Mutations of a nanobody against a Cohnella DUF421 protein

The target was a DUF421 domain-containing protein from Cohnella, possibly a single domain of it.

Target sequence: MDQTLSAKIRFAPLPYVLIMDGEVRDDNLDKLGRNRFWLRSQLRQRGIRSFKSVYYCSIDRRGKLYIAR

Starting nanobody, numbered sequentially along the chain: DVQLVESGGGLVQPGGSLRLSCAASGRTFSTYAMGWFRQAPGKEREFVVAILPNGNTLDAVSLEGRFTISRDNAKNTVYLQINSLRPEDTAVYYCASSPTRGLPGLHLPEQYDYWGQGTLVTVSS

In silico complex, binder last:
Amino acid sequence: MDQTLSAKIRFAPLPYVLIMDGEVRDDNLDKLGRNRFWLRSQLRQRGIRSFKSVYYCSIDRRGKLYIAR
Amino acid sequence: DVQLVESGGGLVQPGGSLRLSCAASGRTFSTYAMGWFRQAPGKEREFVVAILPNGNTLDAVSLEGRFTISRDNAKNTVYLQINSLRPEDTAVYYCASSPTRGLPGLHLPEQYDYWGQGTLVTVSS
Repeated sequence: MDQTLSAKIRFAPLPYVLIMDGEVRDDNLDKLGRNRFWLRSQLRQRGIRSFKSVYYCSIDRRGKLYIAR
Repeated sequence: DVQLVESGGGLVQPGGSLRLSCAASGRTFSTYAMGWFRQAPGKEREFVVAILPNGNTLDAVSLEGRFTISRDNAKNTVYLQINSLRPEDTAVYYCASSPTRGLPGLHLPEQYDYWGQGTLVTVSS
């Protein structure tokens, strides 16, 4: 799966919020050099097909993603 | 103020399943977030999954949904169901509690005030 996308992601020291209450934060994706296609591929690992079903998604400085549904 | 005792660890075969328990004592269990972390030999402690008082859960996407947390407030107990066990899941698993009510930062060990002593899970090849 696409978990091998690079540890070279650069971002601020605090975790970036990528989804809040089902709404994607495109501004934060842009700051990471990413887009919704990348995010959708990451969420497929958890069987998630719709951003609207995700209450919270964040990324940390190491590029790890955390999700609450 | 809060004591946490993990149990249920042991030796398991790859592809197997295991359920860990974390018994909590103290008046604040139902209002605390509860989390599971793990630490493999030579590695930093790693976030696995957490559950808020309202039942919402936070998990690491890289763990592919193989780890499910639940809580039983009547028994003051938190559970970790681990499925499809792999050798890289070998670690000491720690239960922890945090007074926070929110998801930001819940993956960070620094947010947790109380920790158990851990239970060892070994996945053989």

All structures were modelled, and every effect on binding should be read as a prediction, not a measurement.

1. The starting binder, serving as the reference, received p.Thr57Met and p.Leu58Arg in CDR2. Thr57 had grazed the target's Ile67, Ala68 and Arg69, while Leu58 had rested against its Tyr56, Tyr66 and Ile67. Given these mutations, the model expected greatly diminished binding. The variant could not be placed reliably and was discarded. A charge in a hydrophobic site was a plausible cause, although the two effects were not separated.

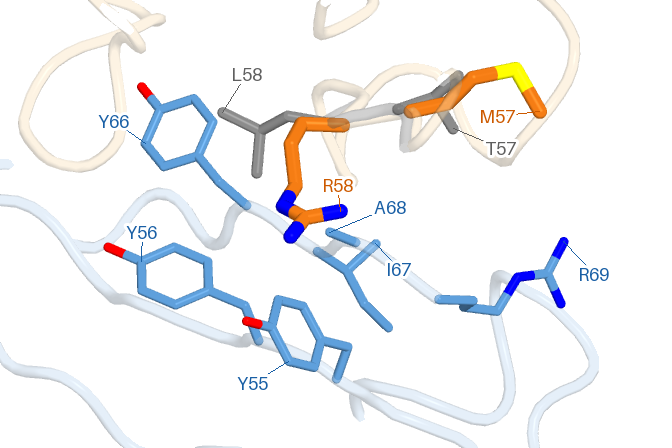
Mutations p.Thr57Met and p.Leu58Arg laid onto the earlier pose near target Tyr56, Tyr66 and Ile67, with old side chains gray, new ones orange and target residues blue. Here and below, any dashes link polar atoms that lie close in one sampled model; the description keeps to bonds found in a majority of the models.

2. This variant combined p.Asp59Glu in CDR2 with p.Thr100Tyr in CDR3. Asp59 had formed a salt bridge with target Arg46 and a backbone-to-backbone hydrogen bond with target Ile67; Thr100 had no lasting contact. Against the reference, the predicted advantage went to the variant, which became the new reference. Glu59 kept both bonds and also packed against Ile67, presumably through its extra methylene group. Tyr100 made no lasting contact, but binder Pro104 now met target Tyr56, and binder Gln111 and Asp113 engaged target Arg10. Neither mutation could be credited alone.

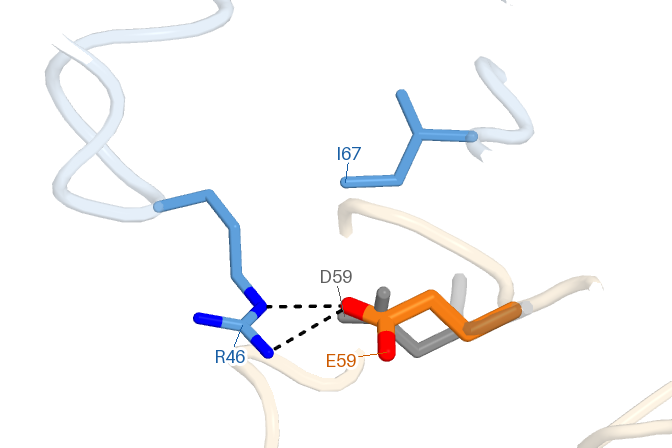
Mutation p.Asp59Glu beside target Arg46 and Ile67.

3. The mutation p.Gln111Glu altered a CDR3 residue that had hydrogen-bonded to target Arg10, partly through backbone. If it were made, binding would probably be about the same, so the reference stood. Glu111 formed a salt bridge with Arg10 while binder Asp113 lost its own, and binder Glu59 gained one with target Arg69. One acid apparently displaced another at Arg10, for no net benefit.

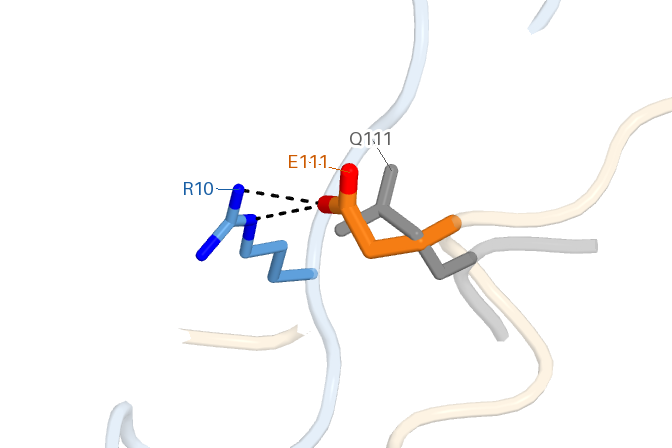
Mutation p.Gln111Glu beside target Arg10.

4. In CDR3, p.Pro104Leu replaced a proline that had lain against target Tyr56. Modelled in complex, the variant was seemingly a stronger binder, and it became the reference. Leu104 packed on target Pro15 instead, while binder Gln111 lost its backbone hydrogen bond to Arg10. The longer nonpolar side chain probably suited the hydrocarbon ring of Pro15, and removing the binder's proline may also have let the loop settle differently.

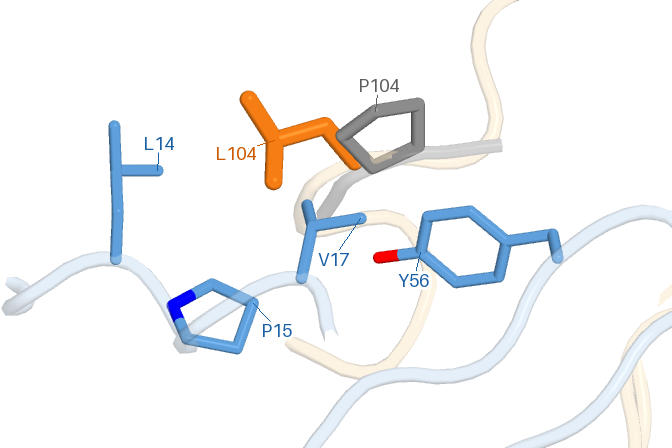
Mutation p.Pro104Leu among target Leu14, Pro15, Val17 and Tyr56.

5. The mutation p.Gly105Ala added a methyl group where CDR3 had brushed the target's Ile9, Pro15 and Tyr56. So edited, the binder was predicted to bind about as strongly, and the change was not kept. Ala105 only skimmed target Leu14, suggesting room for a methyl group but little for it to grip.

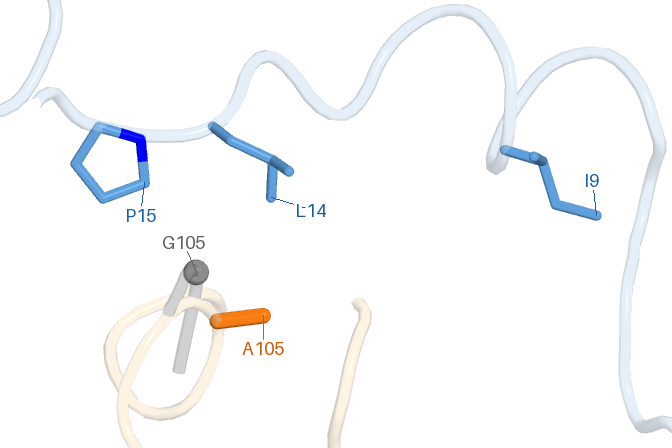
Mutation p.Gly105Ala near target Ile9, Leu14 and Pro15.

6. The mutation p.Leu58Tyr enlarged the CDR2 residue seated against target Tyr56, Tyr66 and Ile67. For this variant, predicted binding deteriorated sharply, and leucine was retained. Tyr58 kept those partners, reached target Ala68 and hydrogen-bonded to target Ser58, so the contacts did not explain the loss. The site may have been selective for leucine's size and shape.

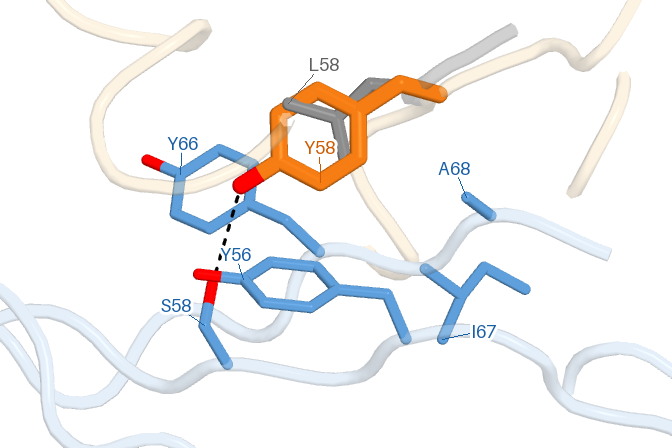
Mutation p.Leu58Tyr among target Tyr56, Ser58, Tyr66, Ile67 and Ala68.

7. The mutations p.His107Lys and p.Leu108Asp introduced charges into CDR3. His107 had packed against target Pro15 and Tyr66, and Leu108 against target Ile9 and Ala12. Given this pair, the model expected much weaker binding, and the reference stayed. Lys107 held only Tyr66, and Asp108 had no stable partner. Binder Leu104 gained target Tyr56, but binder Leu58 lost Ile67. Charged groups, which are costly to strip of water, probably suited these largely nonpolar surfaces poorly, though their separate shares were unknown.

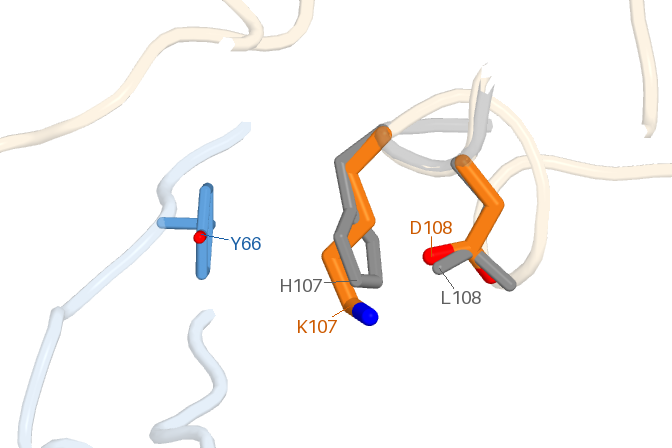
Mutations p.His107Lys and p.Leu108Asp with target Tyr66, the old binder laid onto the new pose.

8. This variant carried p.Pro99Phe and p.Leu103Met in CDR3. Pro99 had grazed target Lys8, and Leu103 had sat against target Tyr55, Tyr56 and Ala68. In predicted binding, the advantage went to the reference, which was kept. Phe99 only brushed target Asp2, while Met103 preserved leucine's partners. Binder Tyr100, Glu110 and Gln111 even gained packing on target Thr4, Lys8 and Leu5, respectively. The contacts left the decline unexplained, although methionine's flexibility may have carried a cost.

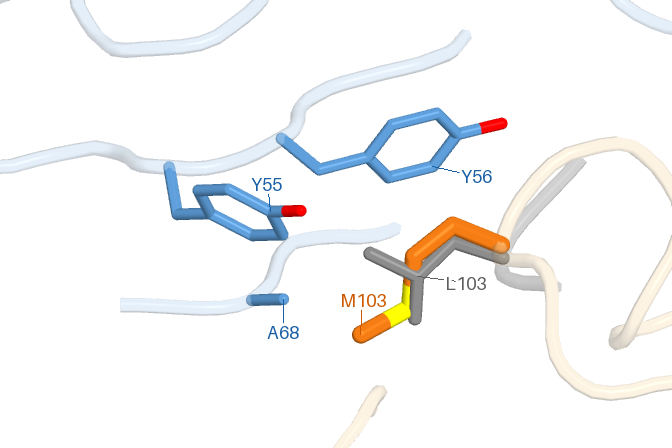
Mutation p.Leu103Met beside target Tyr55, Tyr56 and Ala68.

9. The mutations p.Glu59Phe and p.Leu108Arg replaced the acid paired with target Arg46 and Ile67, and the leucine lying on target Ile9 and Ala12. If both were made, binding would probably be severely compromised; neither was adopted. Phe59 kept the backbone bond and packed on Ile67 and target Arg69, but could form no salt bridge. Arg108 merely skimmed target Leu14. Binder Val61 gained contact with Arg46, apparently too little to offset losing an ion pair and a hydrophobic contact together.

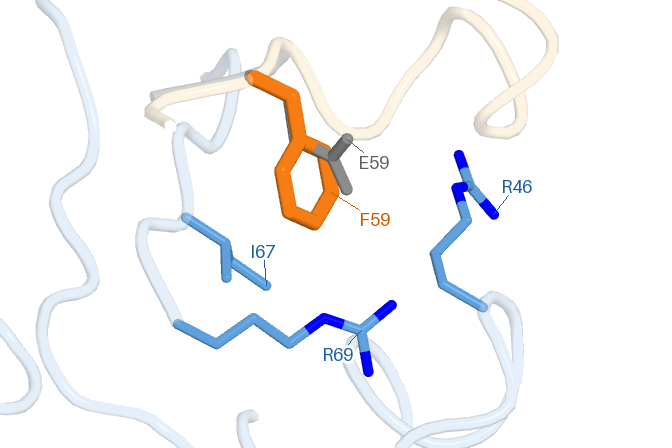
Mutation p.Glu59Phe near target Arg46, Ile67 and Arg69.

10. The pair p.Leu104Asn and p.Leu108Val changed the CDR3 leucines that had covered target Pro15 and target Ile9 and Ala12, respectively. The modelled variant appeared to be a weaker binder and was set aside. Asn104 still touched Pro15, and added packing and a hydrogen bond with target Tyr56, whereas Val108 had no persistent contact. Valine may have been too short, or asparagine too polar for its surroundings.

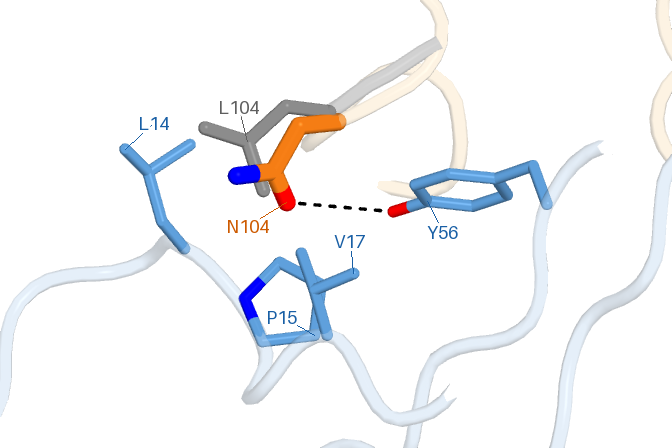
Mutation p.Leu104Asn among target Leu14, Pro15, Val17 and Tyr56.

11. In CDR2, p.Leu58Arg accompanied p.Glu59Ala. Leu58 had packed on target Tyr56, Tyr66 and Ile67, and Glu59 had engaged Ile67 and target Arg46. Edited in this way, the binder was expected to bind far less strongly, and the reference remained. No dependable binding geometry emerged. Adding a positive charge to a hydrophobic site while removing Arg46's acidic partner plausibly undermined two neighbouring anchors.

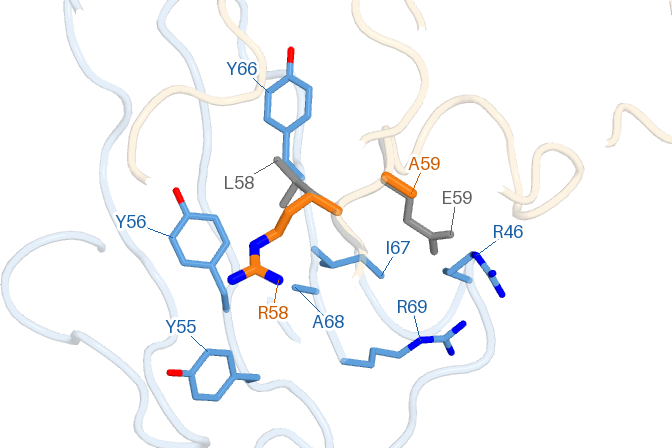
Mutations p.Leu58Arg and p.Glu59Ala laid onto the earlier pose near target Arg46, Tyr56, Tyr66 and Ile67.

12. The mutation p.His107Met removed the CDR3 ring that had lain against target Pro15 and Tyr66. For this variant, binding probably deteriorated, so histidine stayed. Met107 touched both residues, and no lost partner accounted for the result. A flat, compact ring may have fitted there better than a flexible chain, consistent with the earlier lysine variant.

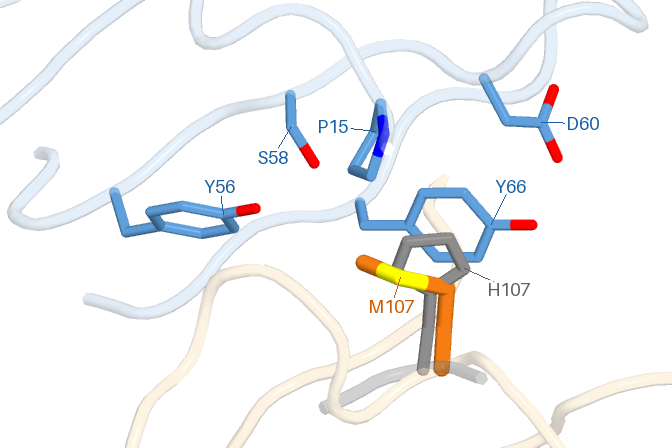
Mutation p.His107Met near target Pro15, Tyr56 and Tyr66.

13. This variant joined p.Ala33Gly in CDR1 to p.Leu58Ile in CDR2. Ala33 had no regular target contact, while Leu58 had packed on target Tyr56, Tyr66 and Ile67. Given both mutations, the model expected a large loss of binding, and neither was kept. Gly33 made no stable contact, Ile58 retained the same partners, and binder Glu59 added packing on target Arg46, so the contacts offered no explanation. Isoleucine's branch next to the backbone may have fitted poorly, or glycine may have loosened the binder.

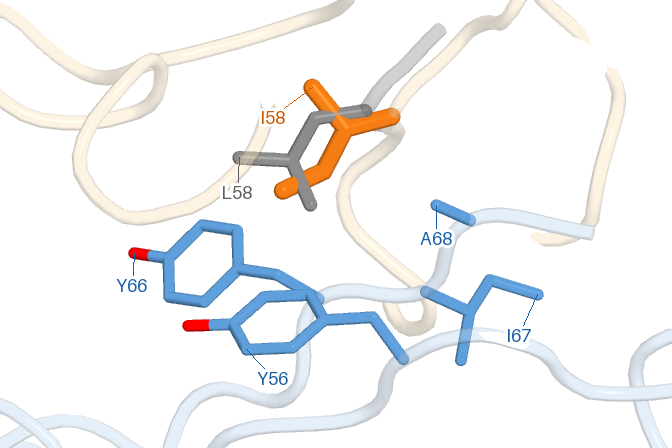
Mutation p.Leu58Ile among target Tyr56, Tyr66, Ile67 and Ala68.

14. The mutations p.Asn56Ile in CDR2 and p.Pro99Lys in CDR3 altered residues that had only brushed target Tyr55 and Lys8, respectively. Compared with the reference, the variant held the predicted advantage and took its place. Ile56 packed against Tyr55, while Lys99 had no lasting contact. A nonpolar side chain on the aromatic ring was the likelier explanation, but an indirect effect of removing proline could not be excluded.

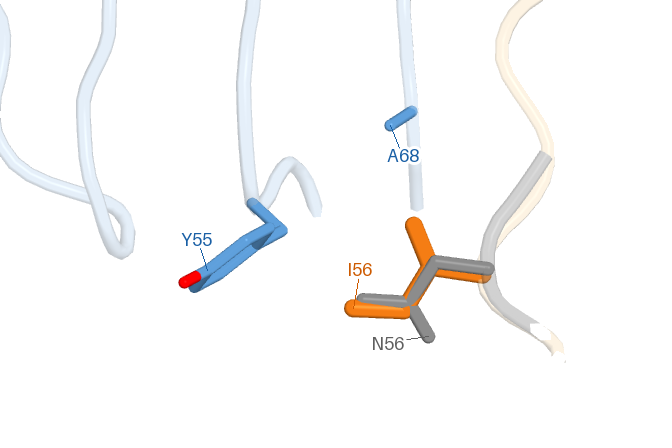
Mutation p.Asn56Ile near target Tyr55 and Ala68.

15. In CDR2, p.Thr57Leu was paired with p.Glu59Tyr. Thr57 had lightly touched target Ile67, Ala68 and Arg69; Glu59 had bonded to Ile67 and target Arg46. If these mutations were made, binding would probably be compromised, so the reference held. Leu57 remained just as peripheral. Tyr59 kept the backbone bond but lost the salt bridge and the packing on Ile67, while binder Val61 gained contact with Arg46. As with phenylalanine, the missing negative charge was a likely contributor.

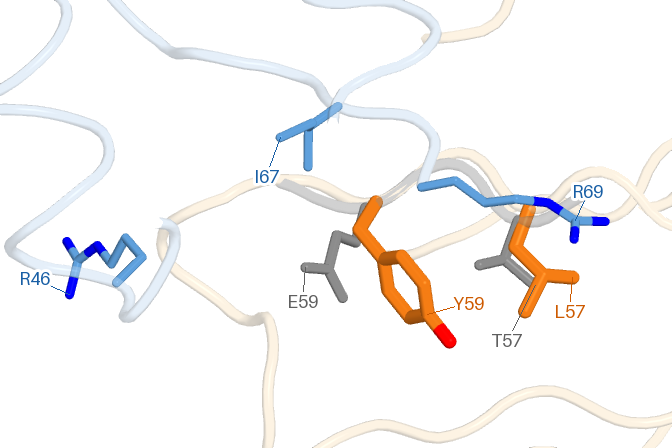
Mutations p.Thr57Leu and p.Glu59Tyr near target Arg46, Ile67 and Arg69.

16. The mutations p.Glu59Asp and p.Gln111Asn each shortened a side chain. Glu59 had bridged to target Arg46 and both bonded to and packed on Ile67. Gln111, in this reference, had hydrogen-bonded to the backbone of target Ser6 and leaned on target Ile9. In the modelled complex, the variant seemed a weaker binder and was dropped. Asp59 kept both bonds but not the packing, and Asn111 only grazed target Arg10 and Phe11. Binder Tyr100 lost target Leu5, while binder Val61 gained Arg46. Reach may have mattered at either position.

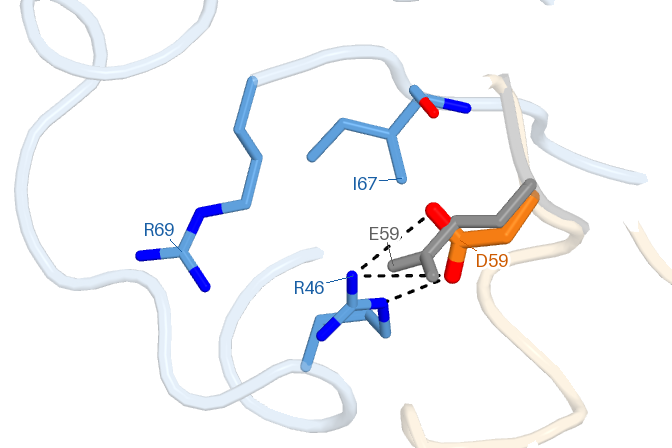
Mutation p.Glu59Asp near target Arg46, Ile67 and Arg69.

17. The pair p.Leu58Ile and p.His107Asp changed two residues that had shared target Tyr66, with Leu58 also touching target Tyr56 and Ile67, and His107 target Pro15. So edited, the binder was predicted to bind much less strongly, and the reference was unchanged. The model found no trustworthy arrangement for the complex. Disturbing both contacts with Tyr66, one by shape and the other by charge, was a possible cause.

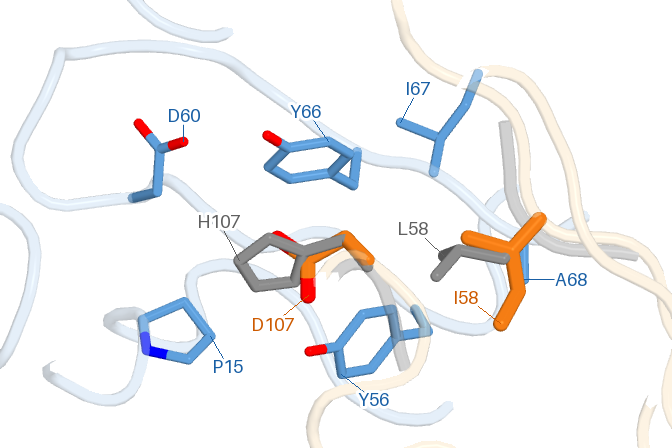
Mutations p.Leu58Ile and p.His107Asp laid onto the earlier pose near target Pro15, Tyr56, Asp60, Tyr66 and Ile67.

The best design was variant 14, carrying p.Asn56Ile, p.Asp59Glu, p.Pro99Lys, p.Thr100Tyr and p.Pro104Leu. It was predicted to bind far better than the starting nanobody, and its interface was modelled with confidence.

Final sequence: DVQLVESGGGLVQPGGSLRLSCAASGRTFSTYAMGWFRQAPGKEREFVVAILPNGITLEAVSLEGRFTISRDNAKNTVYLQINSLRPEDTAVYYCASSKYRGLLGLHLPEQYDYWGQGTLVTVSS

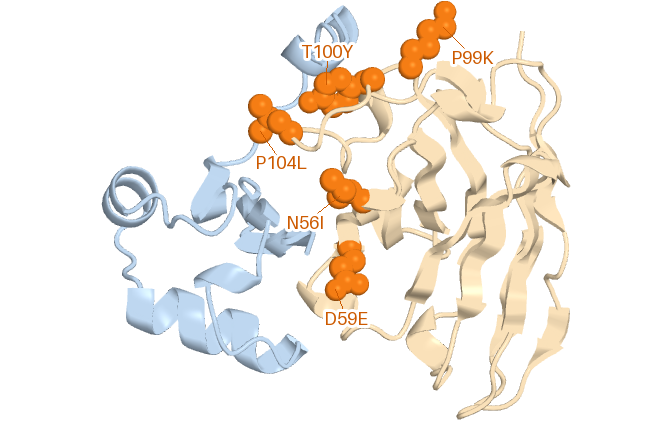
The whole final complex, with the target pale blue, the binder pale orange and side chains that differ from the start as orange spheres.

The predictions favored a binder that paired its backbone with the target strand at Leu65 and Ile67, through Val61 and Glu59, and covered the nearby tyrosines with closely fitted side chains. Binder Leu58 lay on target Tyr56, Tyr66 and Ile67, and every variant replacing it fared much worse, although only tyrosine was tested alone. Binder Ile56 and Leu103 covered target Tyr55, while binder Phe47, Ala60 and His107 met target Tyr66. Leucine at binder position 104, against target Pro15, was the only improvement traced to a single mutation, and histidine was preferred to methionine at 107.

Around this core, the models favored an acid at binder position 59 for target Arg46, probably glutamate. The untested framework residues Glu44 and Glu46 paired with target Arg62 and Lys64. Binder Tyr100, Leu108, Glu110 and Gln111 held the target's N-terminal stretch from Leu5 to Ala12, with the best-scoring designs keeping leucine at 108. The predictions argued against charges at binder positions 58, 107 and 108, against removing the acid at 59, and against assuming that additional contacts would compensate for a poorer fit.